# Nanobody recognition of a carboxypeptidase-like regulatory domain

A site made largely of β-strands poses a mixed chemical problem: exposed backbone groups need hydrogen-bond partners once water is displaced, while the side chains around them range from hydrophobic isoleucine and valine to charged lysine and glutamate. Here a nanobody faces such a site on a carboxypeptidase-like regulatory domain-containing protein from Bacteroidaceae. All structures and changes in binding are computed, not measured in the laboratory.

Target sequence: MVVAANESSSPHADAIESILQQKTINGKVLDATGEPIIGANVLVKGTTNGTITDIDGKFTLNVPTECVLQISYIGFNTQEIKVTS

Starting nanobody: QVQLVESGGGLVQTGGSLRLSCAASGRTFSINSMGWFRQAPGKEREFVSSIILSGGNAFYANSVKGRFTISRDNAKNTVYLQMNSLKAEDTAVYYCAASELIFFQRPSPDDFDYWGQGTQVTVSS

Numbering is sequential along each chain, not by an antibody scheme, and residues belong to the binder unless assigned to the target. Initially, CDR3 residues I102 and F104 pair backbone to backbone with target N26, K28 and L30, and D111 forms a salt bridge with target K28. CDR2 meets target I81, K82 and T84. Each trial is compared with the working design, the best so far.

1. L101I with I102L is predicted to improve binding, and both mutations are kept. Position 101 still rests against target N26 and G27. L102 preserves the backbone pairing and contact with target I25 but loses target F59. These isomer exchanges alter branching while conserving hydrophobicity, and the contacts do not explain the gain.

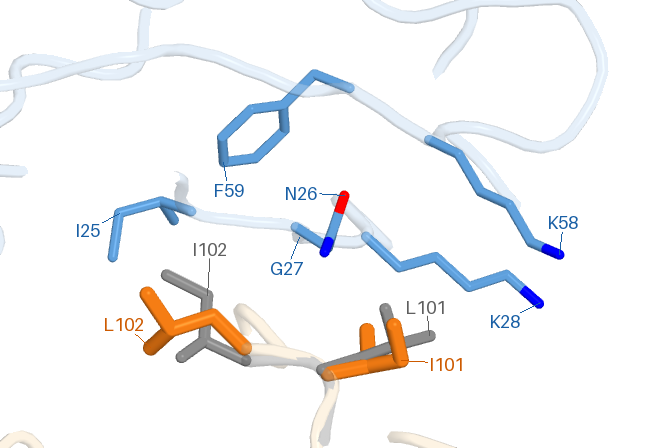
L101I and I102L near target I25, N26, G27 and F59, with old side chains gray, new ones orange and target residues blue. Throughout, dashed lines are the polar contacts of just the one model drawn; the text follows the consensus of the predictions, so the two can differ.

2. I101L, L102D and D111Y rank far worse and are discarded. No reliable pose emerges. Aspartate would bring charge against hydrophobic target I25, and tyrosine cannot preserve the salt bridge to target K28, so either could contribute.

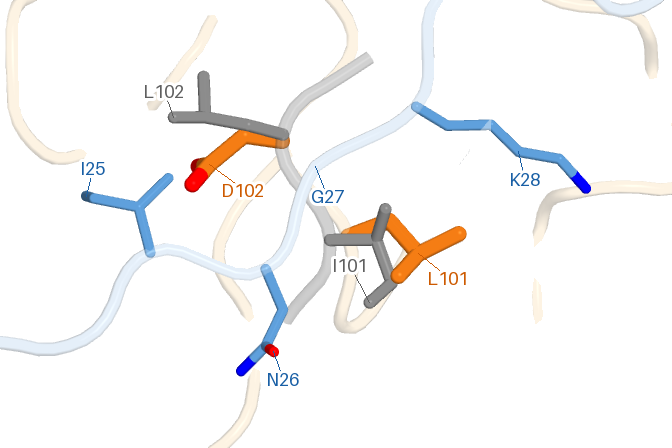
L102D and I101L with target I25, N26, G27 and K28.

3. With I52V, F104V and R106V, the modelled interaction gets much stronger, and all three enter the working design. V104 retains the backbone pairing and packing on target V29 and I81, exchanging target F59 and I71 for Q79. Its compact, β-branched side chain may suit a strand conformation. V52 only grazes target I81, while V106 adds target A32 to the contact with G34. N57 also replaces S54 in bonding to the backbone of target K82. No single mutation can take the credit.

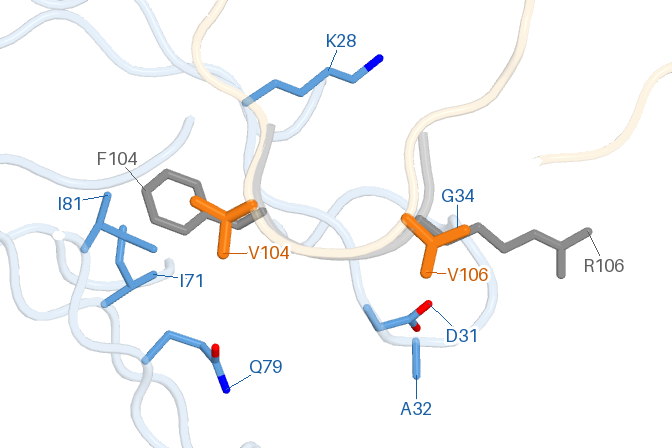
F104V and R106V with target A32, G34, I71, Q79 and I81.

4. G55D with N57S is predicted to impair binding and is dropped. N57 hydrogen-bonds to the backbone of target E80 and K82, whereas the shorter serine scarcely reaches this strand. D55 still bonds to target K82, and S54 trades its bond to target T84 for one to K82, apparently without making up the loss.

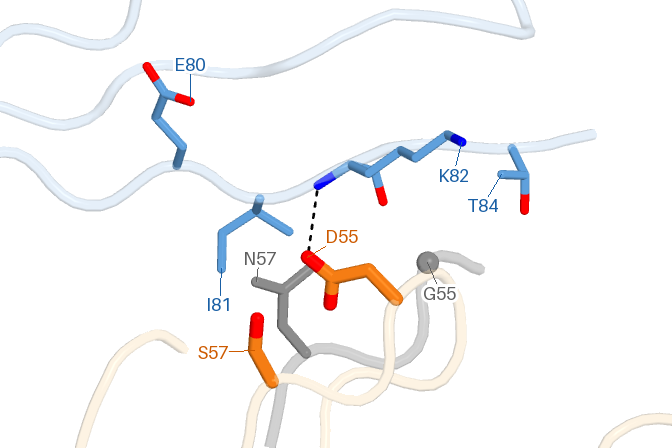
G55D and N57S with target E80, I81, K82 and T84.

5. S54D and N57H are predicted to be strongly deleterious, so the working design stands. D54 gains a salt bridge to target K23 and hydrogen bonds around target T84 and S85. However, H57 lacks the bond to target K82, and both L102 and V104 lose target I81. The new polar contacts may come at the expense of hydrophobic packing.

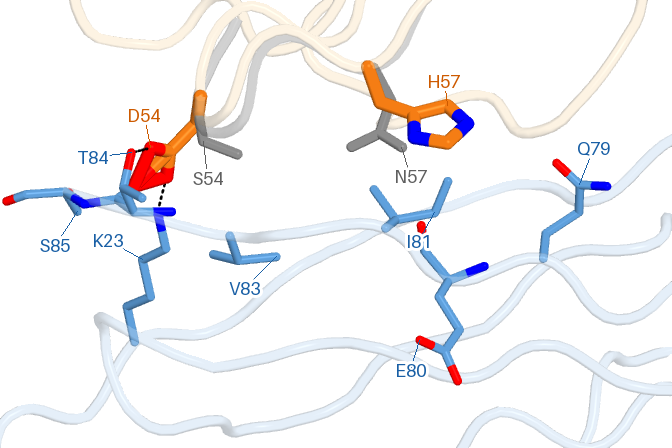
S54D and N57H with target K23, E80, I81 and T84.

6. The combination of S54F and N57D ranks far worse and is rejected. The binder cannot be placed confidently. Phenylalanine may crowd the turn beside target T84, and aspartate lacks the amide with which N57 can donate hydrogen bonds, but this trial cannot separate the two.

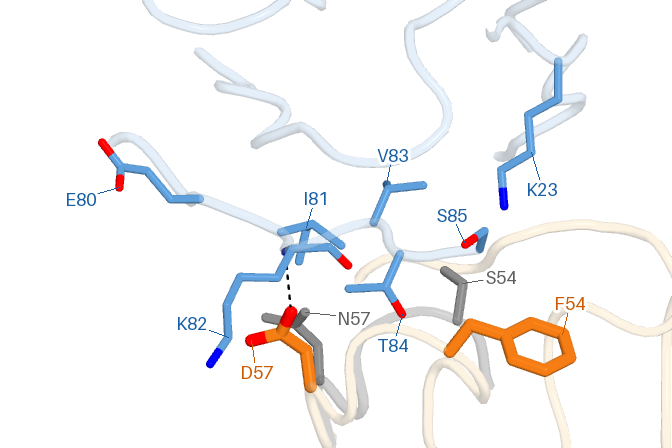
S54F and N57D with target E80, I81, K82 and T84.

7. V104F and V106I greatly weaken the modelled interaction, and neither is retained. Both enlarge valines, one facing target V29 and I81, the other target A32 and G34. Crowding is conceivable, but there is no dependable pose to inspect, and the starting design accommodates F104.

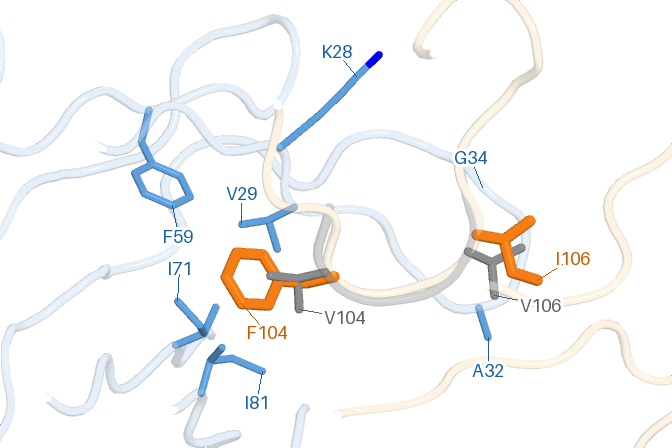
V104F and V106I with target V29, A32, G34 and I81.

8. N57Y with V104L is predicted to impair binding severely and is set aside. The pose is uncertain. Tyrosine substitutes a large ring for the amide beside target E80 and K82, while leucine adds bulk and removes β-branching near target V29. Either might disturb the fit.

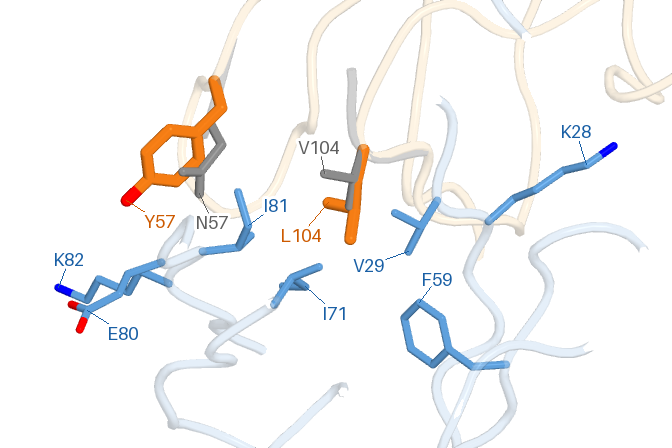
V104L and N57Y with target V29, I71, E80, I81 and K82.

9. N32D and V106R rank better and are carried forward. The restored arginine hydrogen-bonds to the backbone of target A32 and lies along A32, T33 and G34 of that loop, supplying a donor that valine's side chain lacks. D32, in CDR1, has no persistent target contact, like the asparagine before it, although an indirect contribution remains possible.

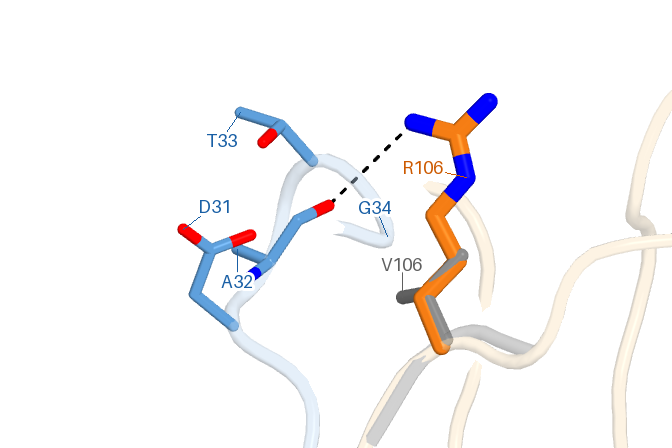
V106R with target D31, A32, T33 and G34.

10. With G55Y and L102S, the modelled interaction gets far weaker, leaving the working design unchanged. No trustworthy pose is found. Serine removes most of the hydrophobic surface that L102 presents to target I25 and I81, and tyrosine may strain a turn suited to glycine.

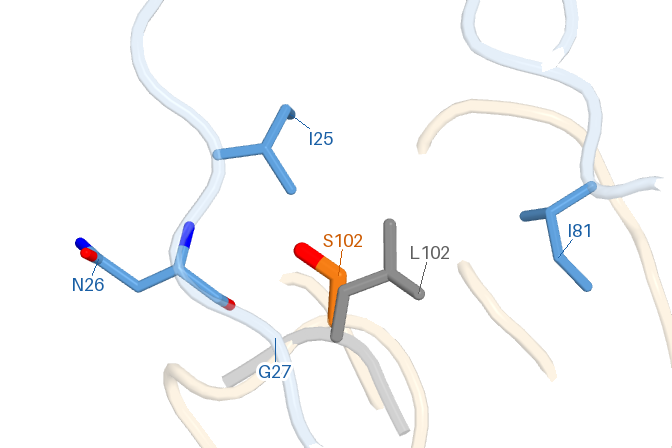
L102S overlaid on the earlier design's pose, with target I25, N26, G27 and I81.

11. L102K, P107I and D111G are predicted to be highly deleterious and are not adopted. Without a confident structure, the causes are inferred: lysine brings charge toward target I25 and I81, and glycine abolishes the salt bridge to target K28. P107 only brushes target L30, but its ring may help shape CDR3.

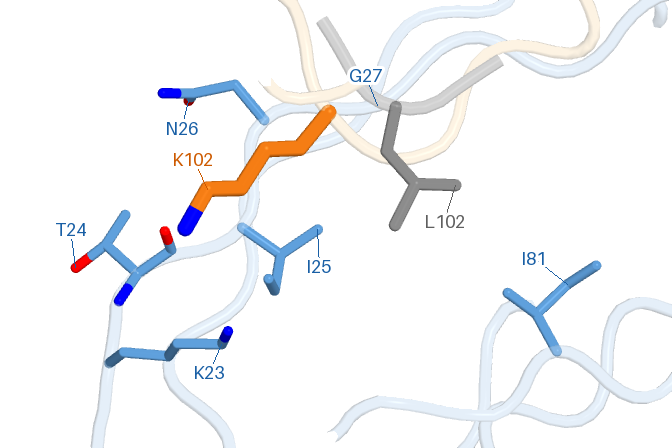
L102K overlaid on the earlier design's pose, with target K23, I25 and I81.

12. Q105G is predicted to be beneficial and joins the working design. Glutamine rests on target L30, which glycine hardly reaches. V104 also loses target Q79, and R106 loses packing on target A32 and T33. These losses do not explain the improvement; glycine's conformational freedom may let the adjacent paired strand settle more easily.

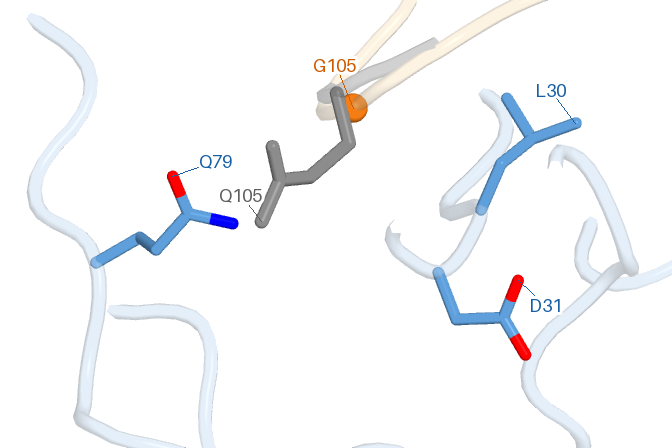
Q105G with target L30, D31 and Q79.

13. V104N ranks worse, so valine stays. Asparagine maintains the backbone pairing and contacts with target I71 and I81 but loses target V29, while a bond to target K82 passes from N57 to S54. This isolated mutation suggests that the hydrophobic patch poorly repays the cost of stripping water from an amide.

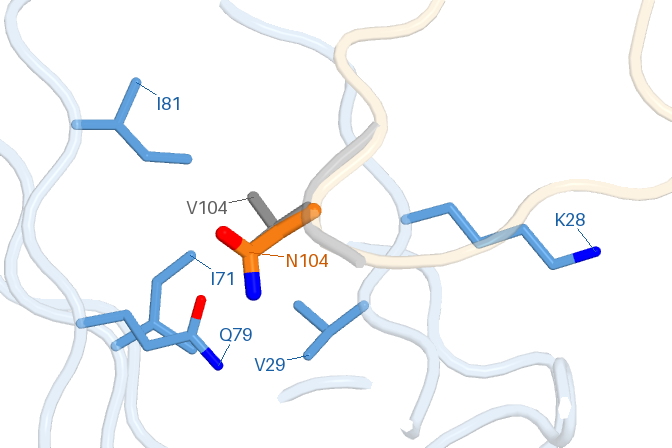
V104N with target K28, V29, I71 and I81.

14. L102I and V104F are predicted to impair binding greatly and are discarded. Both restore starting residues and preserve the backbone pairing, yet I102 loses target I25 and I81, and F104 exchanges target V29 for Q79. The CDR2 hydrogen bonds also rearrange. Side-chain shape therefore appears to matter even when pairing and hydrophobic character persist.

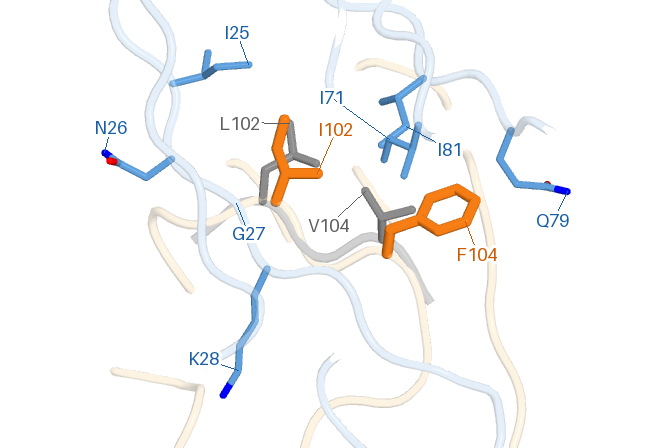
V104F and L102I with target I25, K28, I71, Q79 and I81.

15. N57D is predicted to be roughly neutral, and the working design keeps asparagine. Aspartate retains target I81 and the bond to the backbone of target K82, adding a salt bridge to that lysine. This may offset losing both its bond to target E80 and the G55 bond to target K82. The result points toward S54F as the liability in trial 6, although the backgrounds differ.

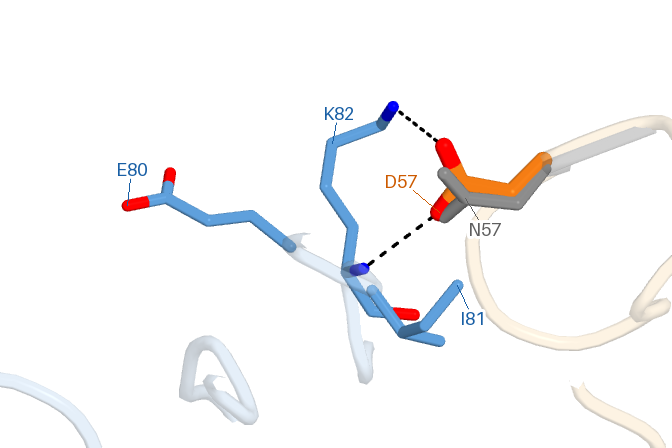
N57D with target E80, I81 and K82.

16. F59I, G105Y and R106K rank far worse and are rejected. The variant has no reliable placement. Beforehand, binder F59 skims target Q79 and I81, G105 grazes target L30, and R106 contacts target G34. Such light contacts explain little, though losing glycine's flexibility may contribute.

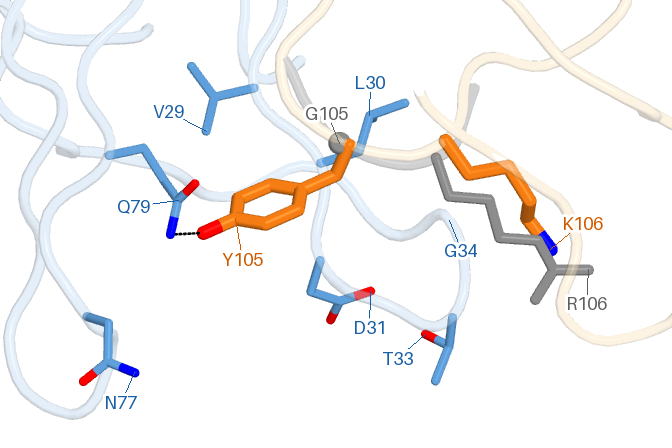
G105Y and R106K with target L30, D31, T33, G34 and Q79.

The best design overall comes from trial 12. It carries N32D, I52V, L101I, I102L, F104V and Q105G, ranks far better than the start, and has a confidently predicted interface.

Final nanobody: QVQLVESGGGLVQTGGSLRLSCAASGRTFSIDSMGWFRQAPGKEREFVSSIVLSGGNAFYANSVKGRFTISRDNAKNTVYLQMNSLKAEDTAVYYCAASEILFVGRPSPDDFDYWGQGTQVTVSS

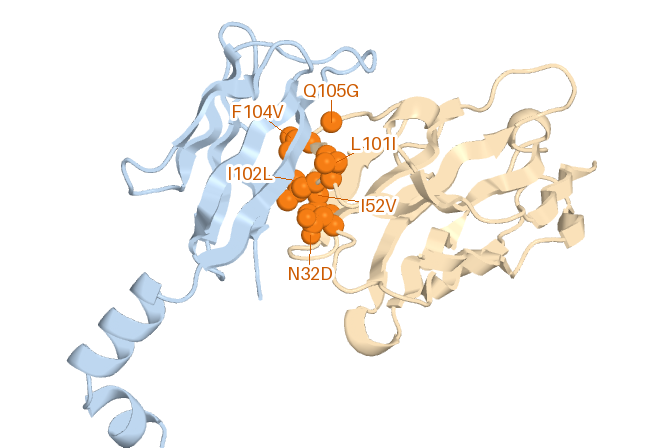
The final complex, with the target pale blue, the binder pale orange and side chains that differ from the start as orange spheres.

The predictions favor a CDR3 that pairs its backbone with target N26, K28 and L30 while presenting aliphatic side chains of the appropriate shape: L102 against target I25 and I81, and V104 against target V29, I71 and I81. Around this core, I101 covers target N26 and G27, while F103 packs against target K28 and D111 pairs with its charge. Glycine is preferred to glutamine at 105, and arginine at 106 is favored in company with D32. In CDR2, the preferred arrangement keeps small residues at 54 and 55, with asparagine or aspartate at 57 to engage target K82.

The predictions argue against an amide at 104 and, less directly because the mutations come in combinations, against polar or charged residues at 102, larger residues at 104, aromatic rings at 54, 55, 57 or 105, and removal of the D111 carboxylate. Preserving the paired strand and its hydrophobic packing appears more valuable than adding contacts at the periphery.